# A minibinder interface on an immunity protein 63 domain

A surface that mixes aromatic rings, charged side chains and exposed strand backbone poses a chemical problem: a binder must cover the nonpolar parts while repaying the polar groups for the water they lose. The immunity protein 63 domain-containing protein from Monoglobus pectinilyticus presents such a site, spread over strands, helices and loops.

Target sequence: MMPVINDYEKKLILKNTEFLFKKGFIIIDEDSYCLIYSNGKVKFSIFYERYEEASDISVKFIKENESFSVGWISRIMDKNKQVNYKQKMENIFYLLKFIEQNYNSVTNIHVCKRVMGEVEKLFRDDKF

The starting minibinder, 63 residues long: MSEILEMLLALAKTSKEKGEPVRFWLEGGSQAMYKLENDDRPRPLSPERQIEIWEEYKKRRRR

In silico complex, binder last:
């Protein structure tokens, strides 16, 4: 079975996640199609899509058992977002940089919940 | 998130009717995921793709 990311792509992701190691994260799963980092309170899952879907990063709050899309968080919080989400590695690197720059917000469940409230309102009001 | 879930359920029904079944769900309450029936890999449904699907869904529903 072919891996979702090759060794070069994995090496680039490891380089771009060095800030997570400094914050006490370790890799807890690097199986066939995702890389998962955890510090015991929060998990970041890096997902890939080969065909037509852009990649995303999920943040999970372990105690609460709630997960949120960093793609949505960045879309709501970064008004100047300019990334080709269909370029797998470009999107992943954008999201990792966004997490690094906005770490306290992304790892705050109340901020994440507020963002999802904004997302729901956009769907309800048809204002994309 | 009820609007997004409603959209995903309708999309799953349409894909099944076309003979290309796809499973959709919200993992952990808000992370949209999908899985092709013949592929065990769960995959994220990007925000941009969700918006595209939502626009198509609204056109078909006739409000």
């Amino acid at each position: 079975m072919m891996p979702v990311i090759n060794d070069y792509e994995k090496k680039l992701i490891l380089k771009n996640t060095e800030f997570l190691f400094k914050k006490g994260f370790i890799i807890i799963d690097e199986d066939s199609y995702c890389l998962i980092y955890s510090n015991g309170k929060v998990k970041f899952s890096i997902f890939y899509e080969r065909y037509e879907e852009a990649s995303d990063i999920s943040v999970k709050f372990i105690k609460e058992n709630e997960s949120f899309s960093v793609g949505w968080i960045s879309r709501i919080m970064d008004k100047n977002k300019q990334v080709n989400y269909k370029q797998k590695m470009e999107n992943i690197f954008y999201l990792l940089k966004f997490i690094e720059q906005n770490y306290n917000s992304v790892t705050n469940i109340h901020v994440c919940k507020r963002v999802m409230g904004e997302v729901e309102k956009l769907f309800r009001d048809d204002k994309f | 998130m009820s609007e997004i879930l409603e959209m995903l359920l309708a999309l799953a029904k349409t894909s099944k009717e076309k003979g290309e079944p796809v499973r959709f769900w919200l993992e952990g309450g808000s992370q949209a995921m999908y899985k092709l029936e013949n592929d065990d890999r769960p995959r994220p449904l990007s925000p941009e793709r969700q918006i595209e699907i939502w626009e198509e869904y609204k056109k078909r529903r006739r409000r």

All structures here are computed rather than measured, as is every verdict on whether a mutation helps, harms or maintains binding. Each trial modifies the current lead, the best design up to that point, and mutated residues always belong to the binder.

## The second strand and the loop after it

Trial 1 puts leucine in place of Gln31, and the design ranks lower than the start. This second-strand glutamine lies against target Ser67 and Ser69. Leucine cannot hydrogen bond to such polar neighbours, a plausible cost, but the variant's pose is too uncertain to confirm it.

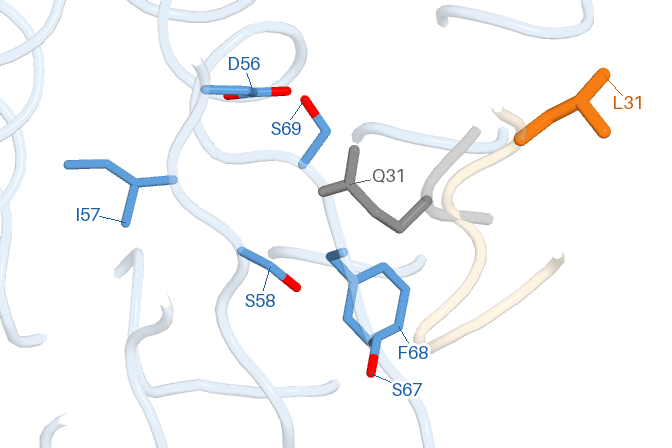
Leucine (orange) in place of Gln31 (gray), overlaid on the earlier pose, with target Ser58, Ser67, Phe68 and Ser69 in blue. The close-ups each come from a single predicted structure, whose polar contacts are dashed; a bond that most other predictions lack is treated as absent in the text.

With lysine in place of Arg43, trial 2 scores far below the start. The loop arginine rests on target Glu49 and forms a salt bridge with it. Lysine keeps the charge, so arginine's reach or broad guanidinium group may matter, although the variant cannot be placed reliably.

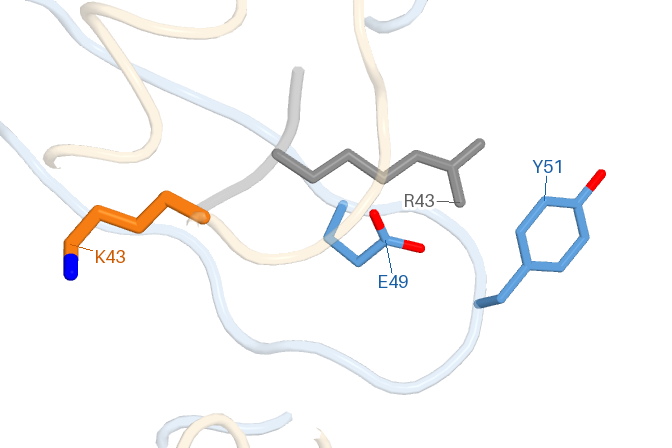
Lysine in place of Arg43, overlaid on the earlier pose, near target Glu49 and Tyr51.

## The strands and the flanking helices

Trial 3 combines glycine in place of Ser30 with aspartate in place of Glu48, and predicted binding is improved. In the second strand, Ser30 sits against target Phe68 and Met116, whereas glycine only grazes Ser67 and Met116. In the second helix, aspartate keeps the salt bridge to target Arg75 but gives up Lys81 and Tyr85. Binder Gln31 gains a backbone-to-backbone hydrogen bond with target Ser67, and binder Glu27 also bonds to that serine. Better strand pairing may outweigh the losses, though neither mutation is tested alone. This design becomes the current lead.

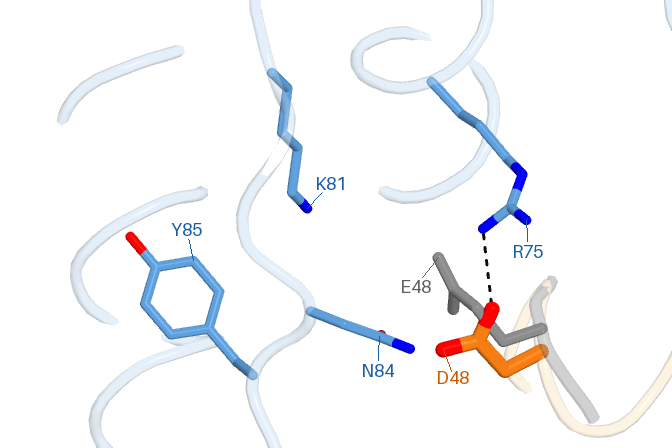
Aspartate in place of Glu48, with target Arg75, Lys81 and Tyr85.

Asparagine in place of Glu55 leaves predicted binding essentially unchanged in trial 4. The mutation removes a second-helix negative charge from beside target Asp126, and the new amide just brushes Phe128. Binder Trp54 meanwhile loses its contact with that ring, which may offset any relief from repulsion. The current lead stays.

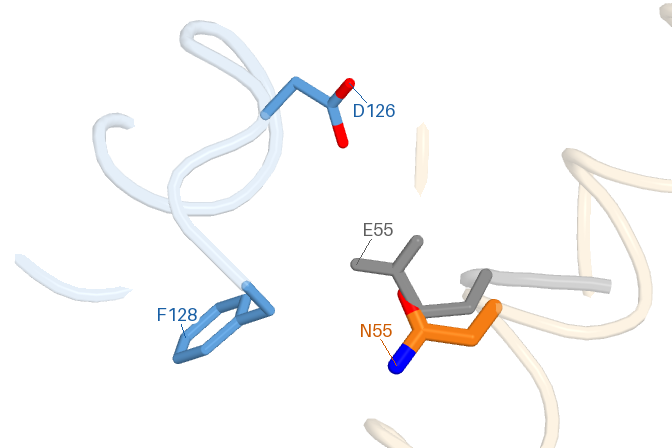
Asparagine in place of Glu55, beside target Asp126 and Phe128.

Trial 5, with leucine in place of Glu3 and asparagine in place of Gln31, gives a poorer predicted binder. In the first helix, Glu3 leans on target Arg124, while leucine finds no lasting partner. Asparagine still hydrogen bonds to target Ser58 and Ser67, but lacks glutamine's backbone pairing with Ser67 and its bond to the Ser69 backbone. The shorter amide may not span this stretch of strand. Binder Arg43 also loses its salt bridge to target Glu49, so several causes are possible.

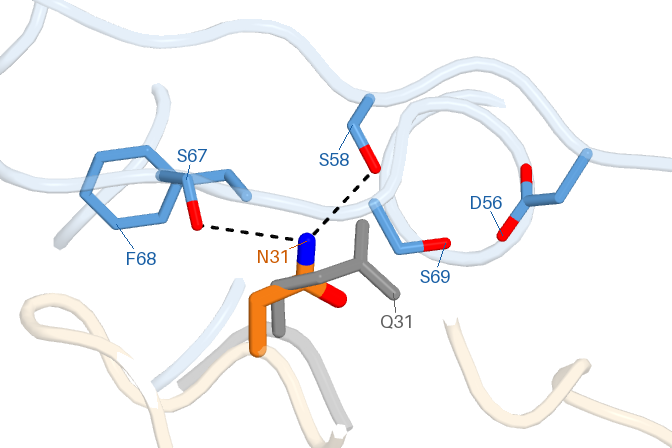
Asparagine in place of Gln31, with target Ser58, Ser67, Phe68 and Ser69.

Trial 6 introduces phenylalanine in place of both Glu27 and Tyr34, plus glutamine in place of Arg41, and predicted affinity is far lower. The two strand positions lose their hydrogen bonds to target Ser67 and Glu49, respectively, and neither new ring settles on the target. In the loop, Arg41 forms salt bridges with target Asp29 and Asp31, whereas glutamine only rests on Tyr33. The pose shifts and backbone pairing with target Ser67 is lost. Removing several polar anchors together probably accounts for the size of the drop.

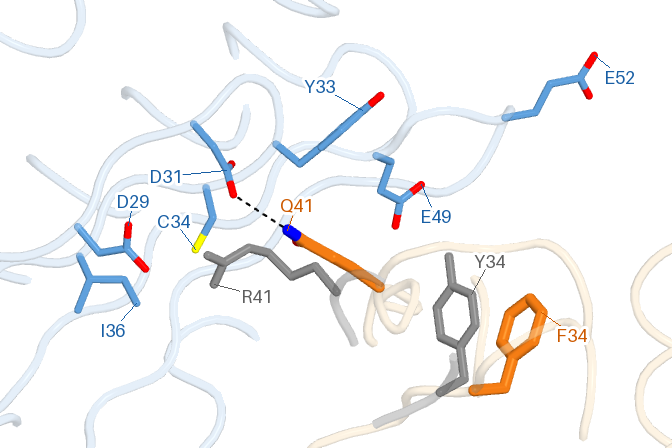
Glutamine in place of Arg41 and phenylalanine in place of Tyr34, with target Asp29, Asp31, Tyr33 and Glu49.

In trial 7, lysine in place of Glu3, arginine in place of Glu27 and lysine in place of Pro44 yield a design that ranks lower. Binder Lys3 touches target Phe123 and Arg124, but binder Arg27 abandons target Ser67. In the loop, Lys44 keeps proline's contact with target Phe47, drops Asp56 and bonds through its backbone to Glu49. The binder shifts, and its backbone pairing moves from target Ser67 to Ser69. As in trial 6, this looks like a less favorable alignment.

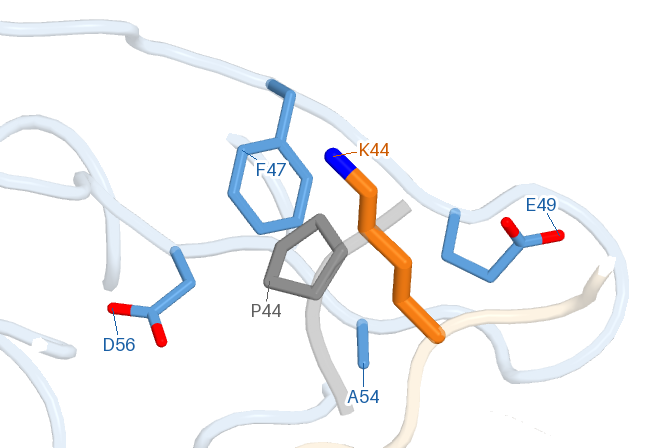
Lysine in place of Pro44, with target Phe47, Glu49 and Asp56.

## The turn between the strands and the long loop

Proline in place of Gly28 scores above the current lead in trial 8. This turn residue keeps its backbone hydrogen bond with target Ser67, and the new ring lies against Glu66. Binder Gly30 now pairs with the target's Ser67 backbone too. Proline restricts backbone rotation, so it may hold the turn in a shape suited to pairing while adding contact surface. The mutation is carried forward.

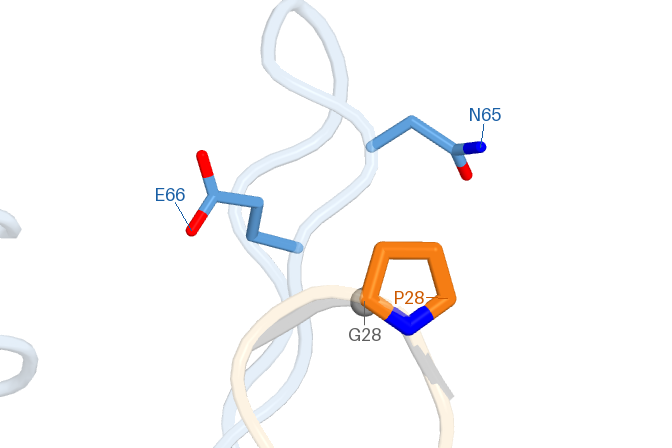
Proline in place of Gly28, next to target Asn65 and Glu66.

Trial 9 tests isoleucine in place of Arg41, and predicted binding is reduced. Arginine bridges to target Asp29 and Asp31 and lies along Cys34, while isoleucine reaches only Tyr33. A nonpolar contact seems a poor exchange for a positive charge at this acidic patch.

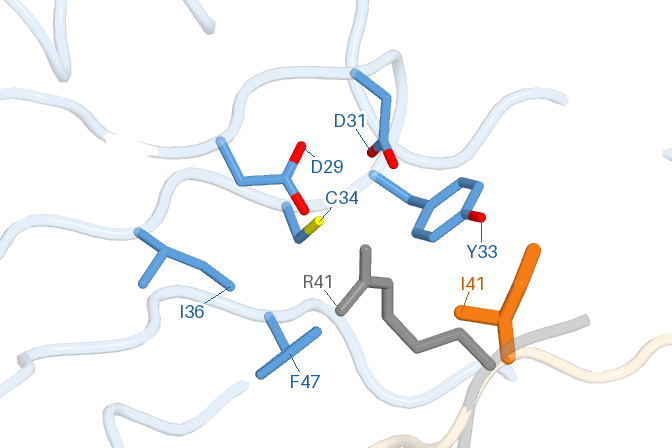
Isoleucine in place of Arg41, with target Asp29, Asp31, Tyr33 and Cys34.

Trial 10 brings tyrosine in place of Phe24, threonine in place of Ser46 and asparagine in place of Glu55, and the result is a better predicted binder. Position 24, in the first strand, has no persistent target contact with either ring. At the end of the long loop, Ser46 skims target Ala54, Ser55 and Asp56, while threonine, with its extra methyl group, settles against Ala54 and Ser55. Binder Asn55 again removes the like charge near target Asp126. That mutation is neutral by itself in trial 4, which makes threonine's fit a tempting explanation, but an effect of Tyr24 on the fold or a joint effect remains possible. All three enter the current lead.

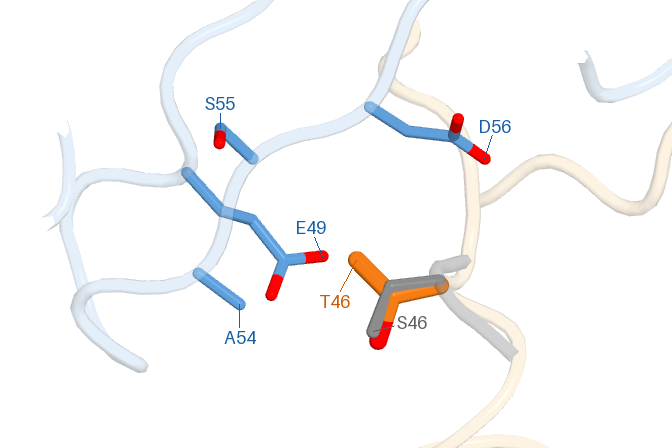
Threonine in place of Ser46, with target Ala54, Ser55 and Asp56.

## The acidic patch and the binder's N-terminus

With alanine in place of Glu3 and isoleucine in place of Arg41, trial 11 ranks lower. Alanine preserves the backbone hydrogen bond to target Glu120 and the contact with Arg124, but no longer reaches Phe123. Isoleucine again trades the target's aspartates for Tyr33. A new salt bridge between binder Lys18 and target Glu53 apparently does not make up the difference.

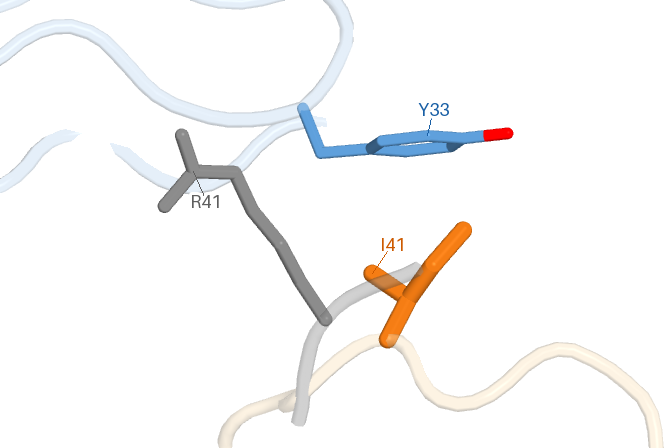
Isoleucine in place of Arg41 near target Tyr33, with the earlier binder overlaid on the new pose.

Trial 12 makes isoleucine in place of Arg41 the only mutation, and it scores below the current lead. The salt bridges to target Asp29 and Asp31 vanish, leaving isoleucine on Tyr33. Binder Met33 and Pro42 gain contacts with target Phe47 and Tyr33, respectively, yet this extra packing seems unable to replace charge pairing. The mutation is thus unfavorable even without the alanine of trial 11.

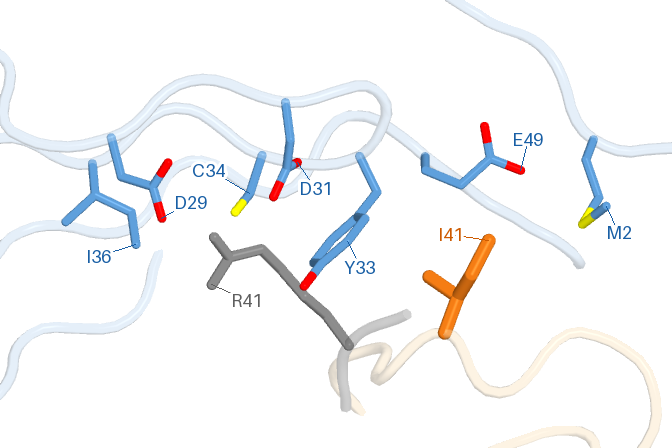
Isoleucine in place of Arg41, among target Asp29, Asp31, Tyr33, Cys34 and Ile36.

Trial 13 has lysine in place of Ser2, arginine in place of Leu5 and isoleucine in place of Arg41; its predicted affinity is lower. Near the N-terminus, Ser2 hydrogen bonds to target Glu120, and lysine does so through its backbone. Position 5, in the first helix, has no stable partner on the target before or after. Isoleucine once more forfeits the target's aspartates, which could explain the result without revealing what the other mutations contribute.

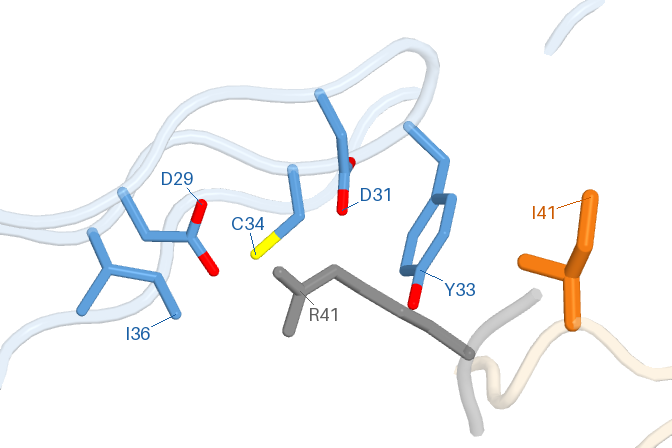
Isoleucine in place of Arg41, shown with target Asp29, Asp31 and Tyr33.

Arginine in place of Glu20, together with isoleucine in place of Arg41, makes a poorer predicted binder in trial 14. Loop residue Glu20 has no regular contact, whereas arginine there forms a salt bridge with target Glu52. Position 41 loses its own salt bridges, and binder Trp54 loses a hydrogen bond to target Asp126. An ion pair added elsewhere does not appear to compensate.

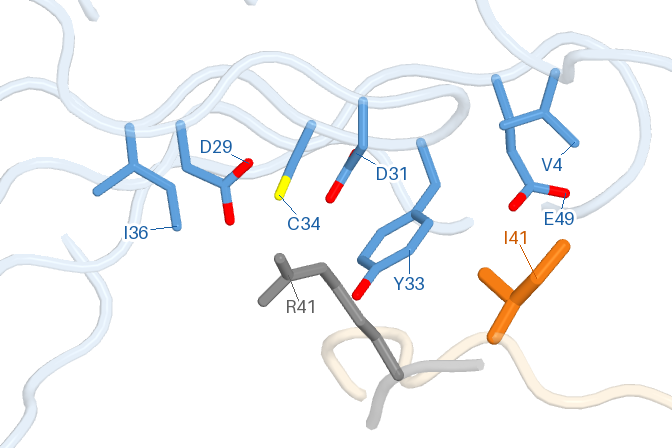
Isoleucine in place of Arg41, near target Asp29, Asp31, Tyr33 and Glu49.

## The helical contacts and adjoining loops

Trial 15 uses asparagine in place of Met7, tyrosine in place of Glu27 and glutamate in place of Arg62, and predicted binding is reduced. First-helix position 7 makes no sustained contact either way. Tyrosine merely grazes target Ser67, where glutamate makes a hydrogen bond, and position 62, late in the second helix, loses a faint touch on target Asp126. Binder Arg41, although not mutated, also loses its salt bridges. That may contribute, but the local contacts do not explain why it happens.

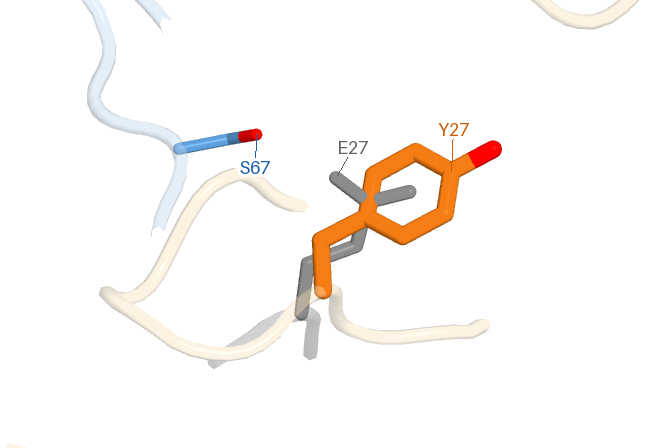
Tyrosine in place of Glu27, beside target Ser67.

Histidine in place of Glu3, glutamate in place of Arg41 and tyrosine in place of Ile51 leave trial 16 ranking far lower. Histidine retains the old contacts and adds a hydrogen bond to target Glu120. Glutamate rests on target Tyr33 and brings a negative charge toward the aspartates that arginine pairs with. In the second helix, Ile51 lies against target Trp72 and Phe128, while tyrosine keeps only Phe128. Charge reversal and a poorer nonpolar fit may both contribute, in unknown shares.

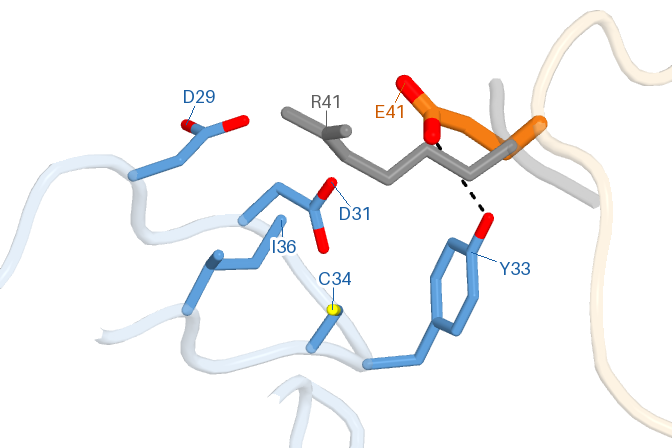
Glutamate in place of Arg41, with target Asp29, Asp31 and Tyr33.

Trial 17 isolates lysine in place of Ser2, and predicted affinity is lower. Lysine replaces serine's hydrogen bond to target Glu120 with a salt bridge, which looks attractive. However, binder Glu3 loses its backbone bond to that glutamate, binder Ile4 no longer lies against it, and binder Glu27 loses its bond to target Ser67. The small serine may let the start of the helix sit more closely against the target.

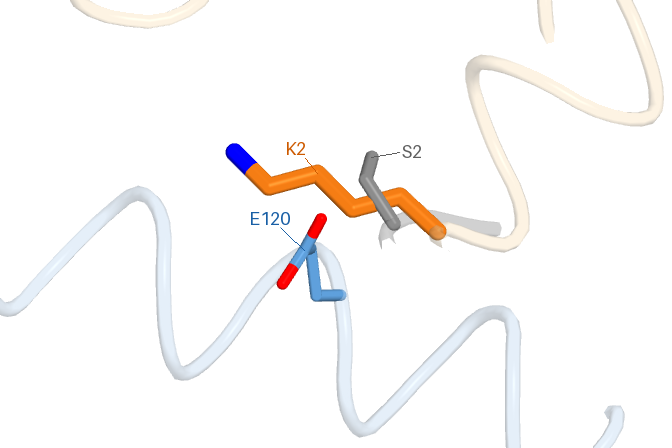
Lysine in place of Ser2, beside target Glu120.

Trial 18, with valine in place of Ile4 and methionine in place of Pro44, scores far below the current lead. In the first helix, the shorter valine keeps target Phe123 but loses Glu120. Methionine retains proline's contacts with target Phe47 and Asp56 and extends to Ser45, Ile57 and Ser58. Elsewhere, binder Ser2, Gln31 and Arg41 lose polar links to target Glu120, Ser58 and Asp29, respectively. A bulkier, more flexible loop may unsettle the interface, though valine could share responsibility.

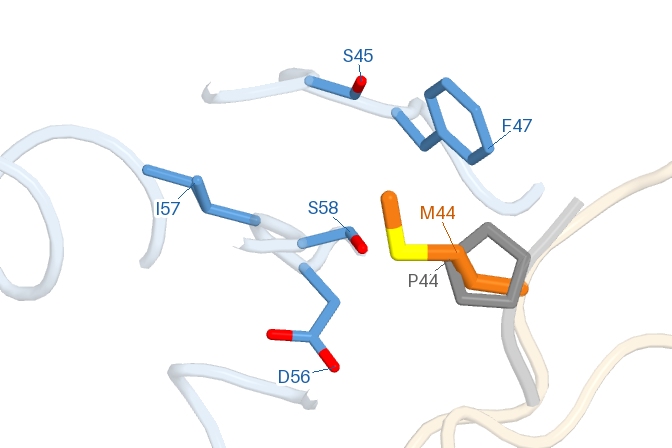
Methionine in place of Pro44, with target Ser45, Phe47, Asp56 and Ser58.

## The whole interface

The best design overall comes from trial 10. It carries Tyr24, Pro28, Gly30, Thr46, Asp48 and Asn55, ranks far higher than the start, and has a confidently predicted interface.

Its sequence: MSEILEMLLALAKTSKEKGEPVRYWLEPGGQAMYKLENDDRPRPLTPDRQIEIWNEYKKRRRR

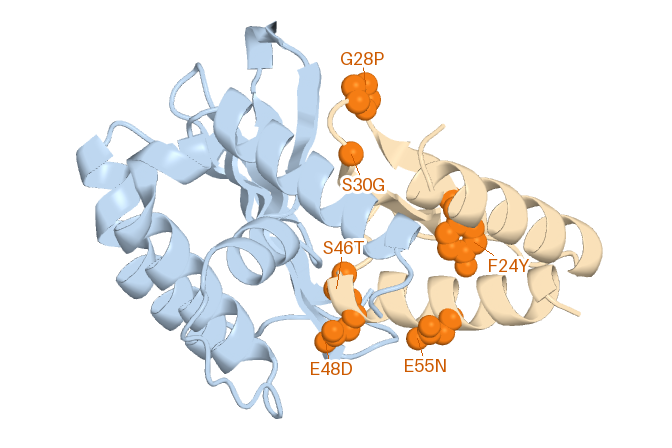
The final complex, with the target pale blue, the binder pale orange and side chains that differ from the start as orange spheres.

Along the target strand from Glu66 to Ser69, the predictions favor backbone pairing centred on Ser67. The binder supplies this through Pro28, Gly30 and Gln31, with proline the only improvement demonstrated alone. Position 31 appears to need glutamine's long polar side chain. Binder Glu27 adds a hydrogen bond, and designs with aromatic residues or arginine there rank lower, always alongside other mutations.

In the long loop, the predictions favor arginine at binder position 41, facing target Asp29 and Asp31; every design replacing it ranks lower. Arginine is also preferred to lysine at position 43 in the starting design, although in the final model it rests on target Tyr33, near the like charge of Arg50. Compact binder residues follow, with Pro44 on target Phe47 and Asp56, and Thr46 on target Ala54 and Ser55.

Over the target's aromatic surface of Trp72, Phe123 and Phe128, the favored design places nonpolar binder residues Ile4, Pro47, Ile51 and Trp54. Polar links surround them, from binder Ser2, Asp48, Gln50 and Lys58 to target Glu120, Arg75, Trp72 and Asp126, respectively. The predictions argue against lysine at binder position 2, neutral or acidic residues at 41, and mutations that gain local packing or a new salt bridge at the expense of the existing strand pairing and polar anchors.